Reading a minibinder interface through its mutants

The starting design was a 67-residue helical minibinder, set against the sucrose-phosphatase C-terminal domain-containing protein of Sulfidibacter corallicola.

Target sequence: MEYQVRQEILDLHRFFQDWFNGVLPKNAASVQRLDRALNPQFRIVSPHGILTEKPRLMEGIEQAHGVHAGKGFRIWIDNVTCRQLSPDLMLATYEEWQESEGTKRGRVSSALFQKQVTAPNQVTWLHVHETWLPQSP

Starting binder sequence: SAQAILAIVLLFPPVRKYYYKKLKKHSPKFRKFVEKGPGSEEDKLIDFLQSLDGDDDEEVERIIKRR

Modelled complex:
Amino acid sequence: MEYQVRQEILDLHRFFQDWFNGVLPKNAASVQRLDRALNPQFRIVSPHGILTEKPRLMEGIEQAHGVHAGKGFRIWIDNVTCRQLSPDLMLATYEEWQESEGTKRGRVSSALFQKQVTAPNQVTWLHVHETWLPQSP
Amino acid sequence: SAQAILAIVLLFPPVRKYYYKKLKKHSPKFRKFVEKGPGSEEDKLIDFLQSLDGDDDEEVERIIKRR
């Protein structure tokens, strides 16, 4: 399970990077990668403490296709650790870094995954909670 | 919707910066809003999006989708 979770964390963030840069075609097949990855009841709590549910997130992602085309938006993942909670549930903690136009910002995420054979990496995202990392003065 | 735009603004700082610039350029209502009180560009955009009603939602979406 850990291999699938590590790969899913990398693959989904590569999807976001490619989507905002306009590398992926703006079509249903591309968006389906995100839809298949997210549990129907997926929720994410942003670093601002605001909860977003899957339908709102899907709508926002669809509207934001290619908004950074030609501007070099980068996302990368670091320091992934996994903790098996049950045979079909895993908690992961990782750093997510985003960079554009010379400005970089990092956050720590806790993510809960469940086994799902129909998902892109055979795991679905159930919940994410994020906190901004301290910024240098 | 404003809520969907807010979701992206909360999660993706580079996209937030892009939406901030678009709204500042094309929305007199947003320009007036950012003149109020202290706060970061990030906080002001989030507060603005949280304050919108149904009529304002459509105007914001039109501006964001504008190329």

Every structure and outcome here was computed, and none was confirmed by experiment.

The binder's first helix lay across a target helix bearing Arg56, Glu59 and Gly60, with binder Leu10 and Leu11 against a neighbouring strand. Binder Phe12 sat among target Phe16, Phe20 and Ile61. The second helix began against target Trp132 and Phe73, while the fourth and fifth reached target His48 and Gln63, respectively. Each mutant was made from the running best, initially this design.

The first mutant combined Leu10Tyr, Phe12Tyr and Val15Ile. Leu10 had rested on target Ser46, His48 and Ile50, Phe12 in its hydrophobic cluster, and Val15 on target Phe20 and Val67. Predicted affinity was far lower than for the running best. No reliable binding arrangement emerged. All three side chains grew, so crowding or a buried hydroxyl was plausible, though no one mutation could be blamed.

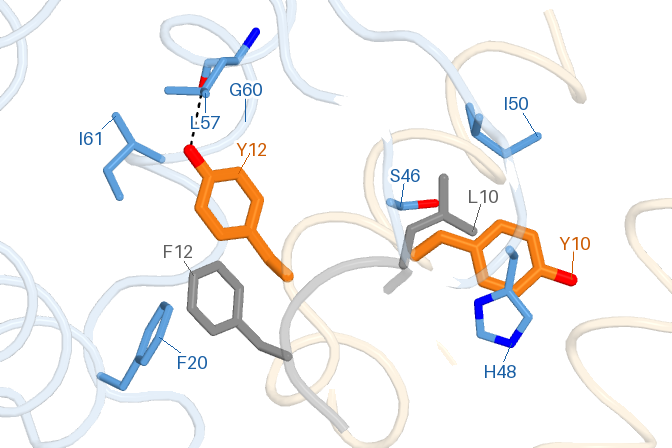
Phe12Tyr and Leu10Tyr, with old side chains in gray, new ones in orange, and target residues including Phe20, His48 and Ile61 in blue. Each close-up shows one of several predicted models, with close polar atoms joined by dashes; the description keeps to bonds found in a majority of the models.

Glu42Val and Ile46Leu altered the fourth helix. Both original residues touched target His48, and Glu42 also hydrogen-bonded to it and formed a salt bridge with target Arg105. Modelled affinity worsened. Val42 held no lasting contact and Leu46 only grazed His48, so lost charge pairing, looser packing or both probably mattered.

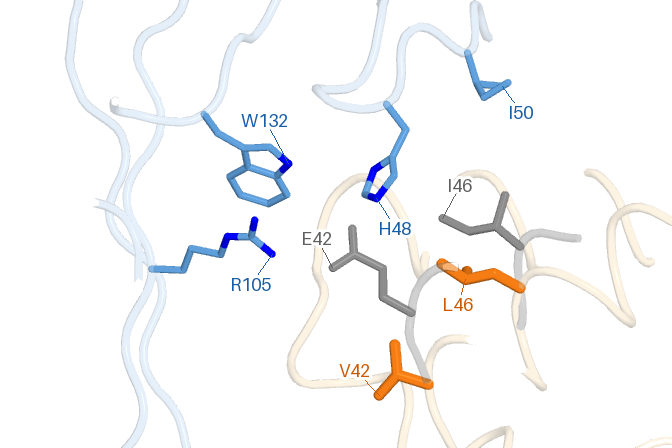
Glu42Val and Ile46Leu beside target His48 and Arg105.

Ile8Val shortened a first-helix residue lying against target Gly60 and Ile61. The computed interface was likely better, and this became the running best. Valine kept the same partners. Because glycine lets a neighbouring helix approach closely, the smaller side chain may have fitted more comfortably.

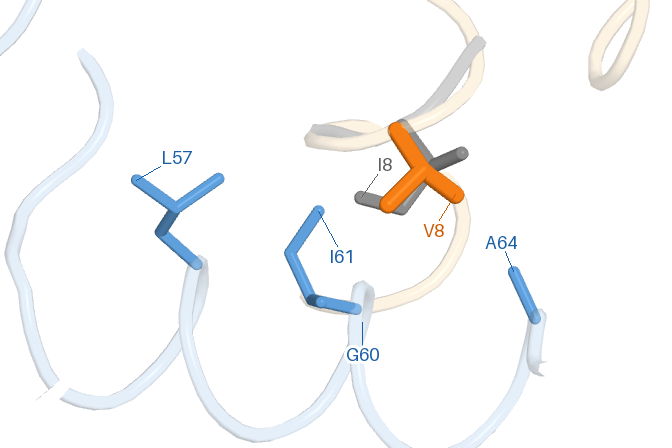
Ile8Val against target Gly60 and Ile61.

Asp47Ser removed a fourth-helix charge that had no regular target partner. Predicted affinity stayed level, and the mutation was dropped. Serine likewise stayed clear of the target.

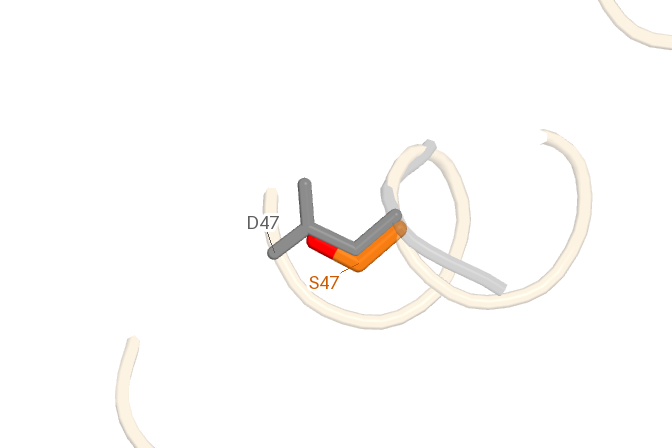
Asp47Ser, with no target residue near enough to draw.

Lys24Met changed a second-helix residue, also without lasting target contact. Affinity was expected to stay put, leaving the running best in place. Methionine found no partner either, suggesting that the charge mattered little to binding.

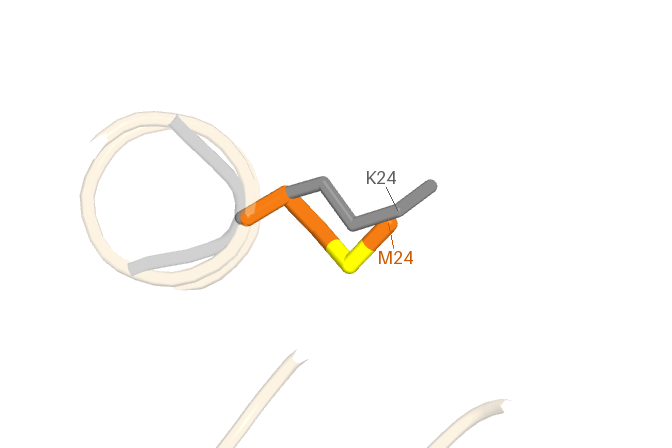
Lys24Met, with no target residue close enough to show.

Ile64Tyr enlarged a fifth-helix residue that only brushed target Gln63. The modelled interface was plausibly less stable. Tyrosine lay against Gln63 and hydrogen-bonded to its backbone, but binder Glu61 lost its hydrogen bond to Gln63, and binder Phe12 left target Ile61. A gain at the edge may have disturbed the centre.

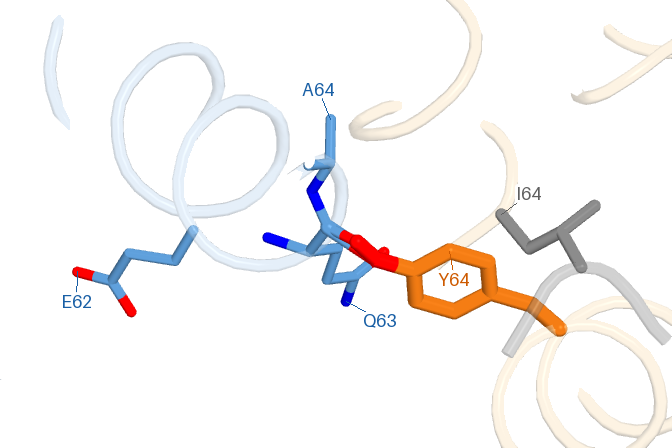
Ile64Tyr beside target Gln63 and Ala64.

Val8Gln came with Lys17Thr. Val8 had sat on target Gly60 and Ile61, whereas Lys17, in the second helix, scarcely reached target Thr103. Predicted affinity was far lower, and no dependable docked structure resulted. A long polar side chain in the close-packed position 8 was the likelier cause, although the pair was not separated.

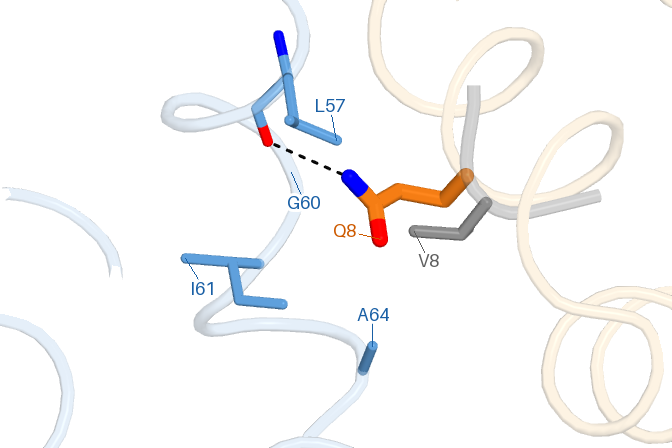
Val8Gln with target Leu57, Gly60, Ile61 and Ala64.

Ser1Trp replaced the terminal residue, whose backbone hydrogen-bonded to target Glu59. Computed affinity worsened greatly. Tryptophan hardly touched Glu59, and both the Phe12 contact with target Ile61 and the Glu61 hydrogen bond to target Gln63 disappeared from the binder. The bulky ring may have shifted how the first helix sat.

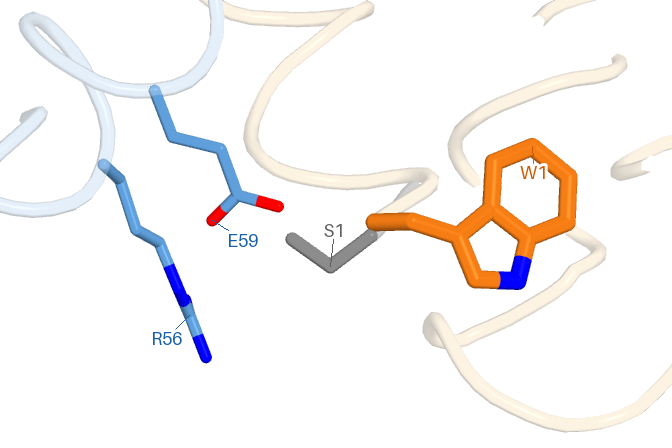
Ser1Trp near target Arg56 and Glu59.

Ala7Thr, Val15Ser and Arg16His arrived together. Ala7 had touched target Thr52 and Leu57, Val15 had touched target Phe20 and Val67, and Arg16 lay near the similarly positive target Arg105. The predicted interface was likely better, and all three were carried forward. Thr7 kept alanine's partners, the Ser15 backbone took over from binder Pro14 in hydrogen-bonding to target His68, and His16 made no lasting contact. Binder Val8 exchanged target Ile61 for Phe20 and Ala64. Relieved repulsion and resettled packing were both possible explanations.

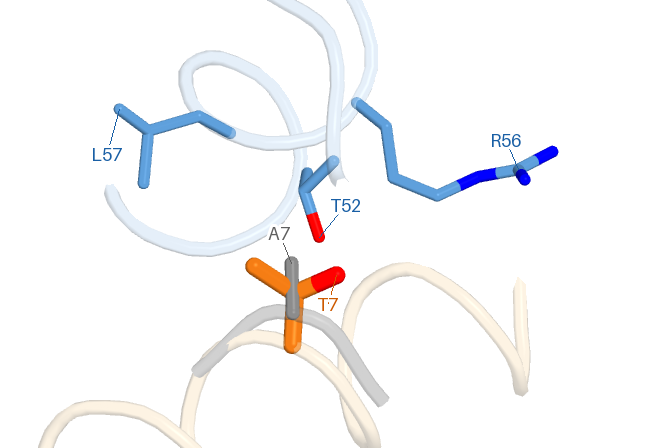
Ala7Thr beside target Thr52, Arg56 and Leu57.

Ala4Gly and Tyr18Leu trimmed residues that rested on target Glu59 and Val67, respectively. Predicted affinity fell. Leu18 still met Val67, but Gly4 only skimmed the target helix, and binder Tyr19 lost a hydrogen bond to target Gln63. Glycine offers little packing surface and tends to destabilize helices, which may have contributed.

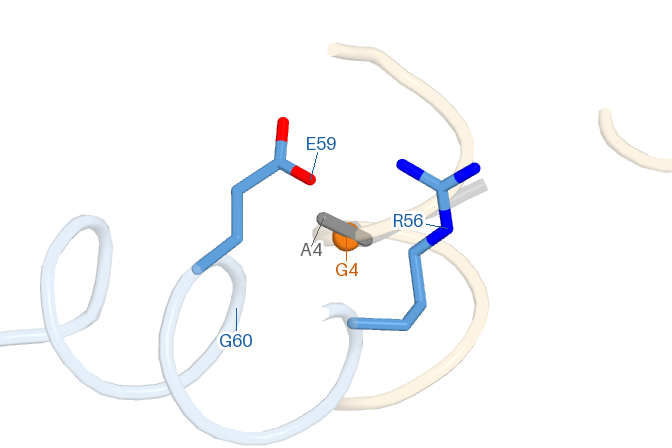
Ala4Gly facing target Arg56, Glu59 and Gly60.

Val8Thr exchanged a methyl for a hydroxyl at the position now touching target Phe20, Gly60 and Ala64. Affinity was expected to decrease. Threonine kept Phe20 and hydrogen-bonded to the Gly60 backbone. Since the two side chains have nearly the same shape, the likely problem was polarity: the new bond did not repay the cost of taking a hydroxyl out of water.

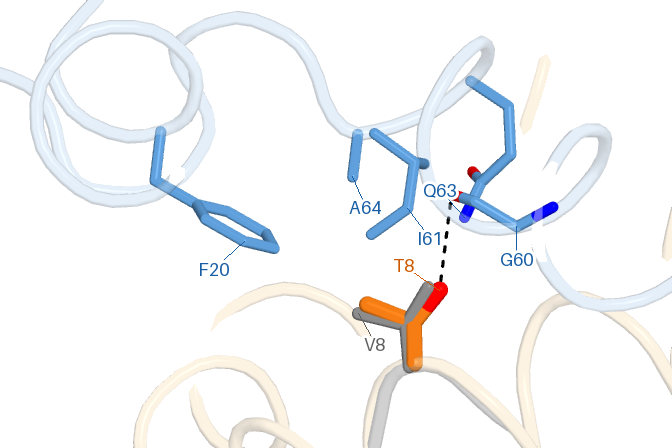
Val8Thr among target Phe20, Gly60 and Ala64.

Gln3Lys altered a residue leaning on target Arg56, and Leu23Phe a second-helix residue without a regular target partner. The modelled interface was plausibly more stable, and the pair joined the running best. Lys3 still leaned on Arg56, Phe23 stayed off the target, and binder Ser1 gained a hydrogen bond to Arg56. That bond may have helped, but the contacts did not explain why a lysine beside an arginine was acceptable.

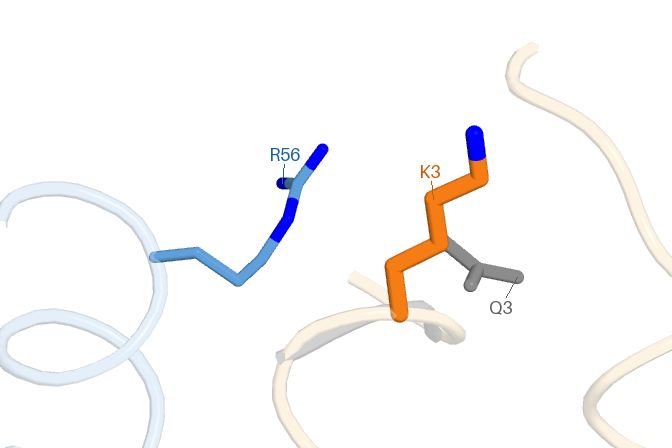
Gln3Lys alongside target Arg56.

Glu41Ile changed a fourth-helix residue lacking lasting target contact, while Glu61Asp shortened an acid near target Glu59. Predicted affinity was similar, and neither was kept. Ile41 gained no partner, and Asp61 left the two negative charges close together.

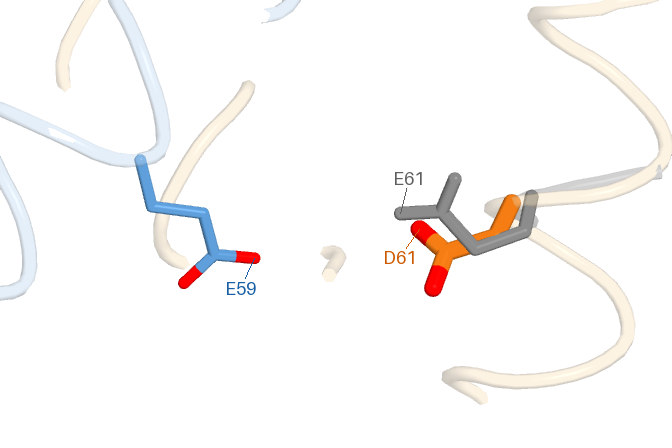
Glu61Asp near target Glu59.

Gly37Asn and Arg67Asn changed a loop residue and the binder's last residue, neither of which consistently met the target. Computed affinity was maintained, and the running best stood. Both asparagines also remained outside the interface.

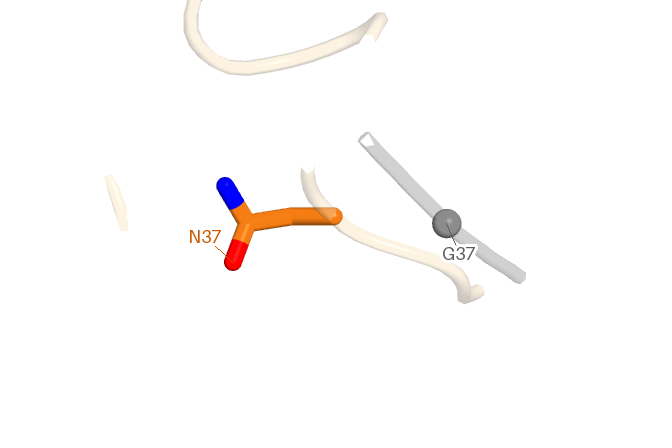
Gly37Asn, with no target residue within drawing range.

The next mutant carried Tyr18Trp, Glu42Leu and Ile46Arg. Tyr18 had lain on target Val67, Glu42 had paired with target Arg105, and Ile46 had rested on target His48. The predicted interface was likely worse. Trp18 retained Val67, but Leu42 lost the salt bridge and Arg46 barely reached His48. The resemblance to Glu42Val with Ile46Leu pointed to those two positions, without distinguishing between them.

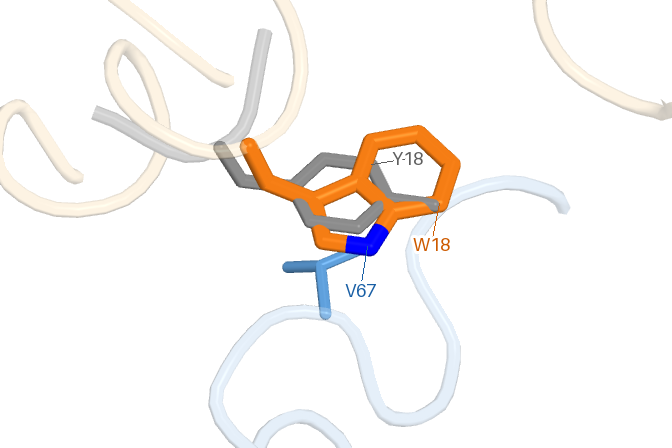
Tyr18Trp against target Val67.

Thr7Ala, Asp47Ser and Glu61Asp were then combined. Thr7 had touched target Thr52 and Leu57, Asp47 had no regular partner, and Glu61 lay near target Glu59. Modelled affinity stayed level, so none was adopted. Ala7 kept only Thr52, Ser47 remained unengaged, and Asp61 still neighboured Glu59. Binder Ser1 lost its bond to target Arg56, which cast doubt on that bond's importance.

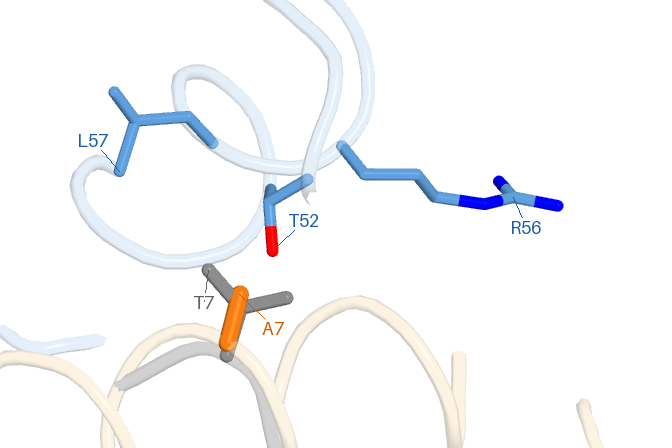
Thr7Ala with target Thr52, Arg56 and Leu57.

Ala4His and Pro13Tyr enlarged residues resting on target Glu59 and Trp132, respectively. Affinity was expected to decrease sharply. His4 hydrogen-bonded to Glu59, while binder Ser1 lost its bonds to target Arg56 and Glu59. Tyr13 left Trp132 for target Gln98, Thr103, Lys104 and Arg105. The new contacts apparently could not replace the old fit, which may have relied on proline's rigid ring at the start of the second helix.

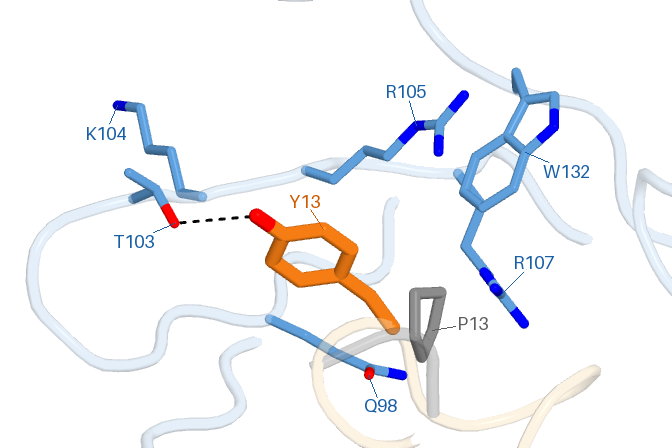
Pro13Tyr with target Gln98, Thr103, Arg105 and Trp132.

Thr7Ala was also made alone, trimming the side chain that met target Thr52 and Leu57. The computed interface was plausibly as stable as before, and threonine stayed. Alanine again kept only Thr52. The earlier gain therefore probably owed more to Val15Ser, Arg16His or both than to Ala7Thr.

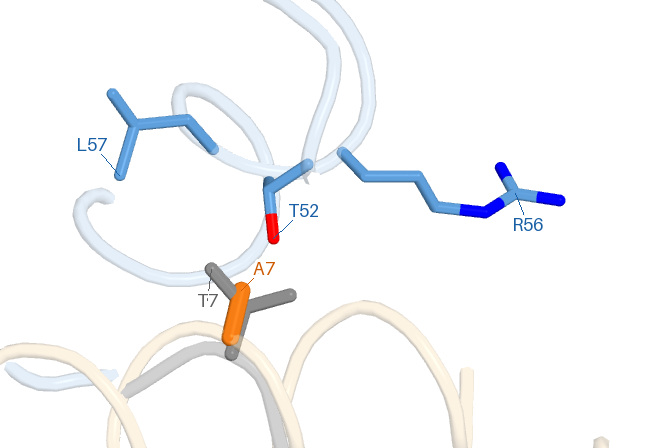
Thr7Ala near target Thr52 and Leu57.

The overall best design carried Gln3Lys, Ala7Thr, Ile8Val, Val15Ser, Arg16His and Leu23Phe. Its predicted binding was far better than that of the start, and its interface was modelled with confidence.

Final binder sequence: SAKAILTVVLLFPPSHKYYYKKFKKHSPKFRKFVEKGPGSEEDKLIDFLQSLDGDDDEEVERIIKRR

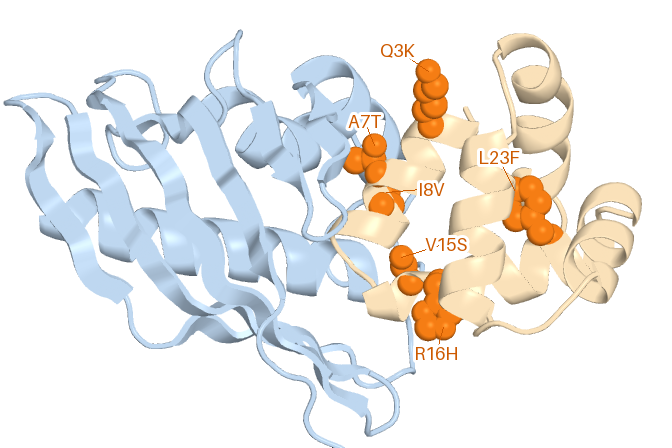
The whole final complex, with the target pale blue, the binder pale orange, and side chains differing from the start as orange spheres.

For this target, the predictions favored a close-fitting, largely nonpolar binder core. Position 8 did best with a small hydrophobe, valine, against target Phe20, Gly60 and Ala64. Binder Leu10 and Leu11 covered the strand around target Ser46, Phe12 filled the hydrophobic cluster, and Pro13 and Pro14 met target Trp132 and Phe73, although none of these was varied alone. Position 7 accepted alanine or threonine.

Around that core, the favored designs kept a small Ser1 and Ala4 at target Glu59, binder Tyr18 on target Val67, binder Glu42 paired with target Arg105, and binder Ile46 on target His48. Serine at 15 with histidine at 16 was preferred, possibly because it removed a positive charge near target Arg105. The predictions argued against polarity at position 8, bulky rings at positions 1 and 64, enlarging positions 4 and 13 together, and trading an established fit for an extra hydrogen bond.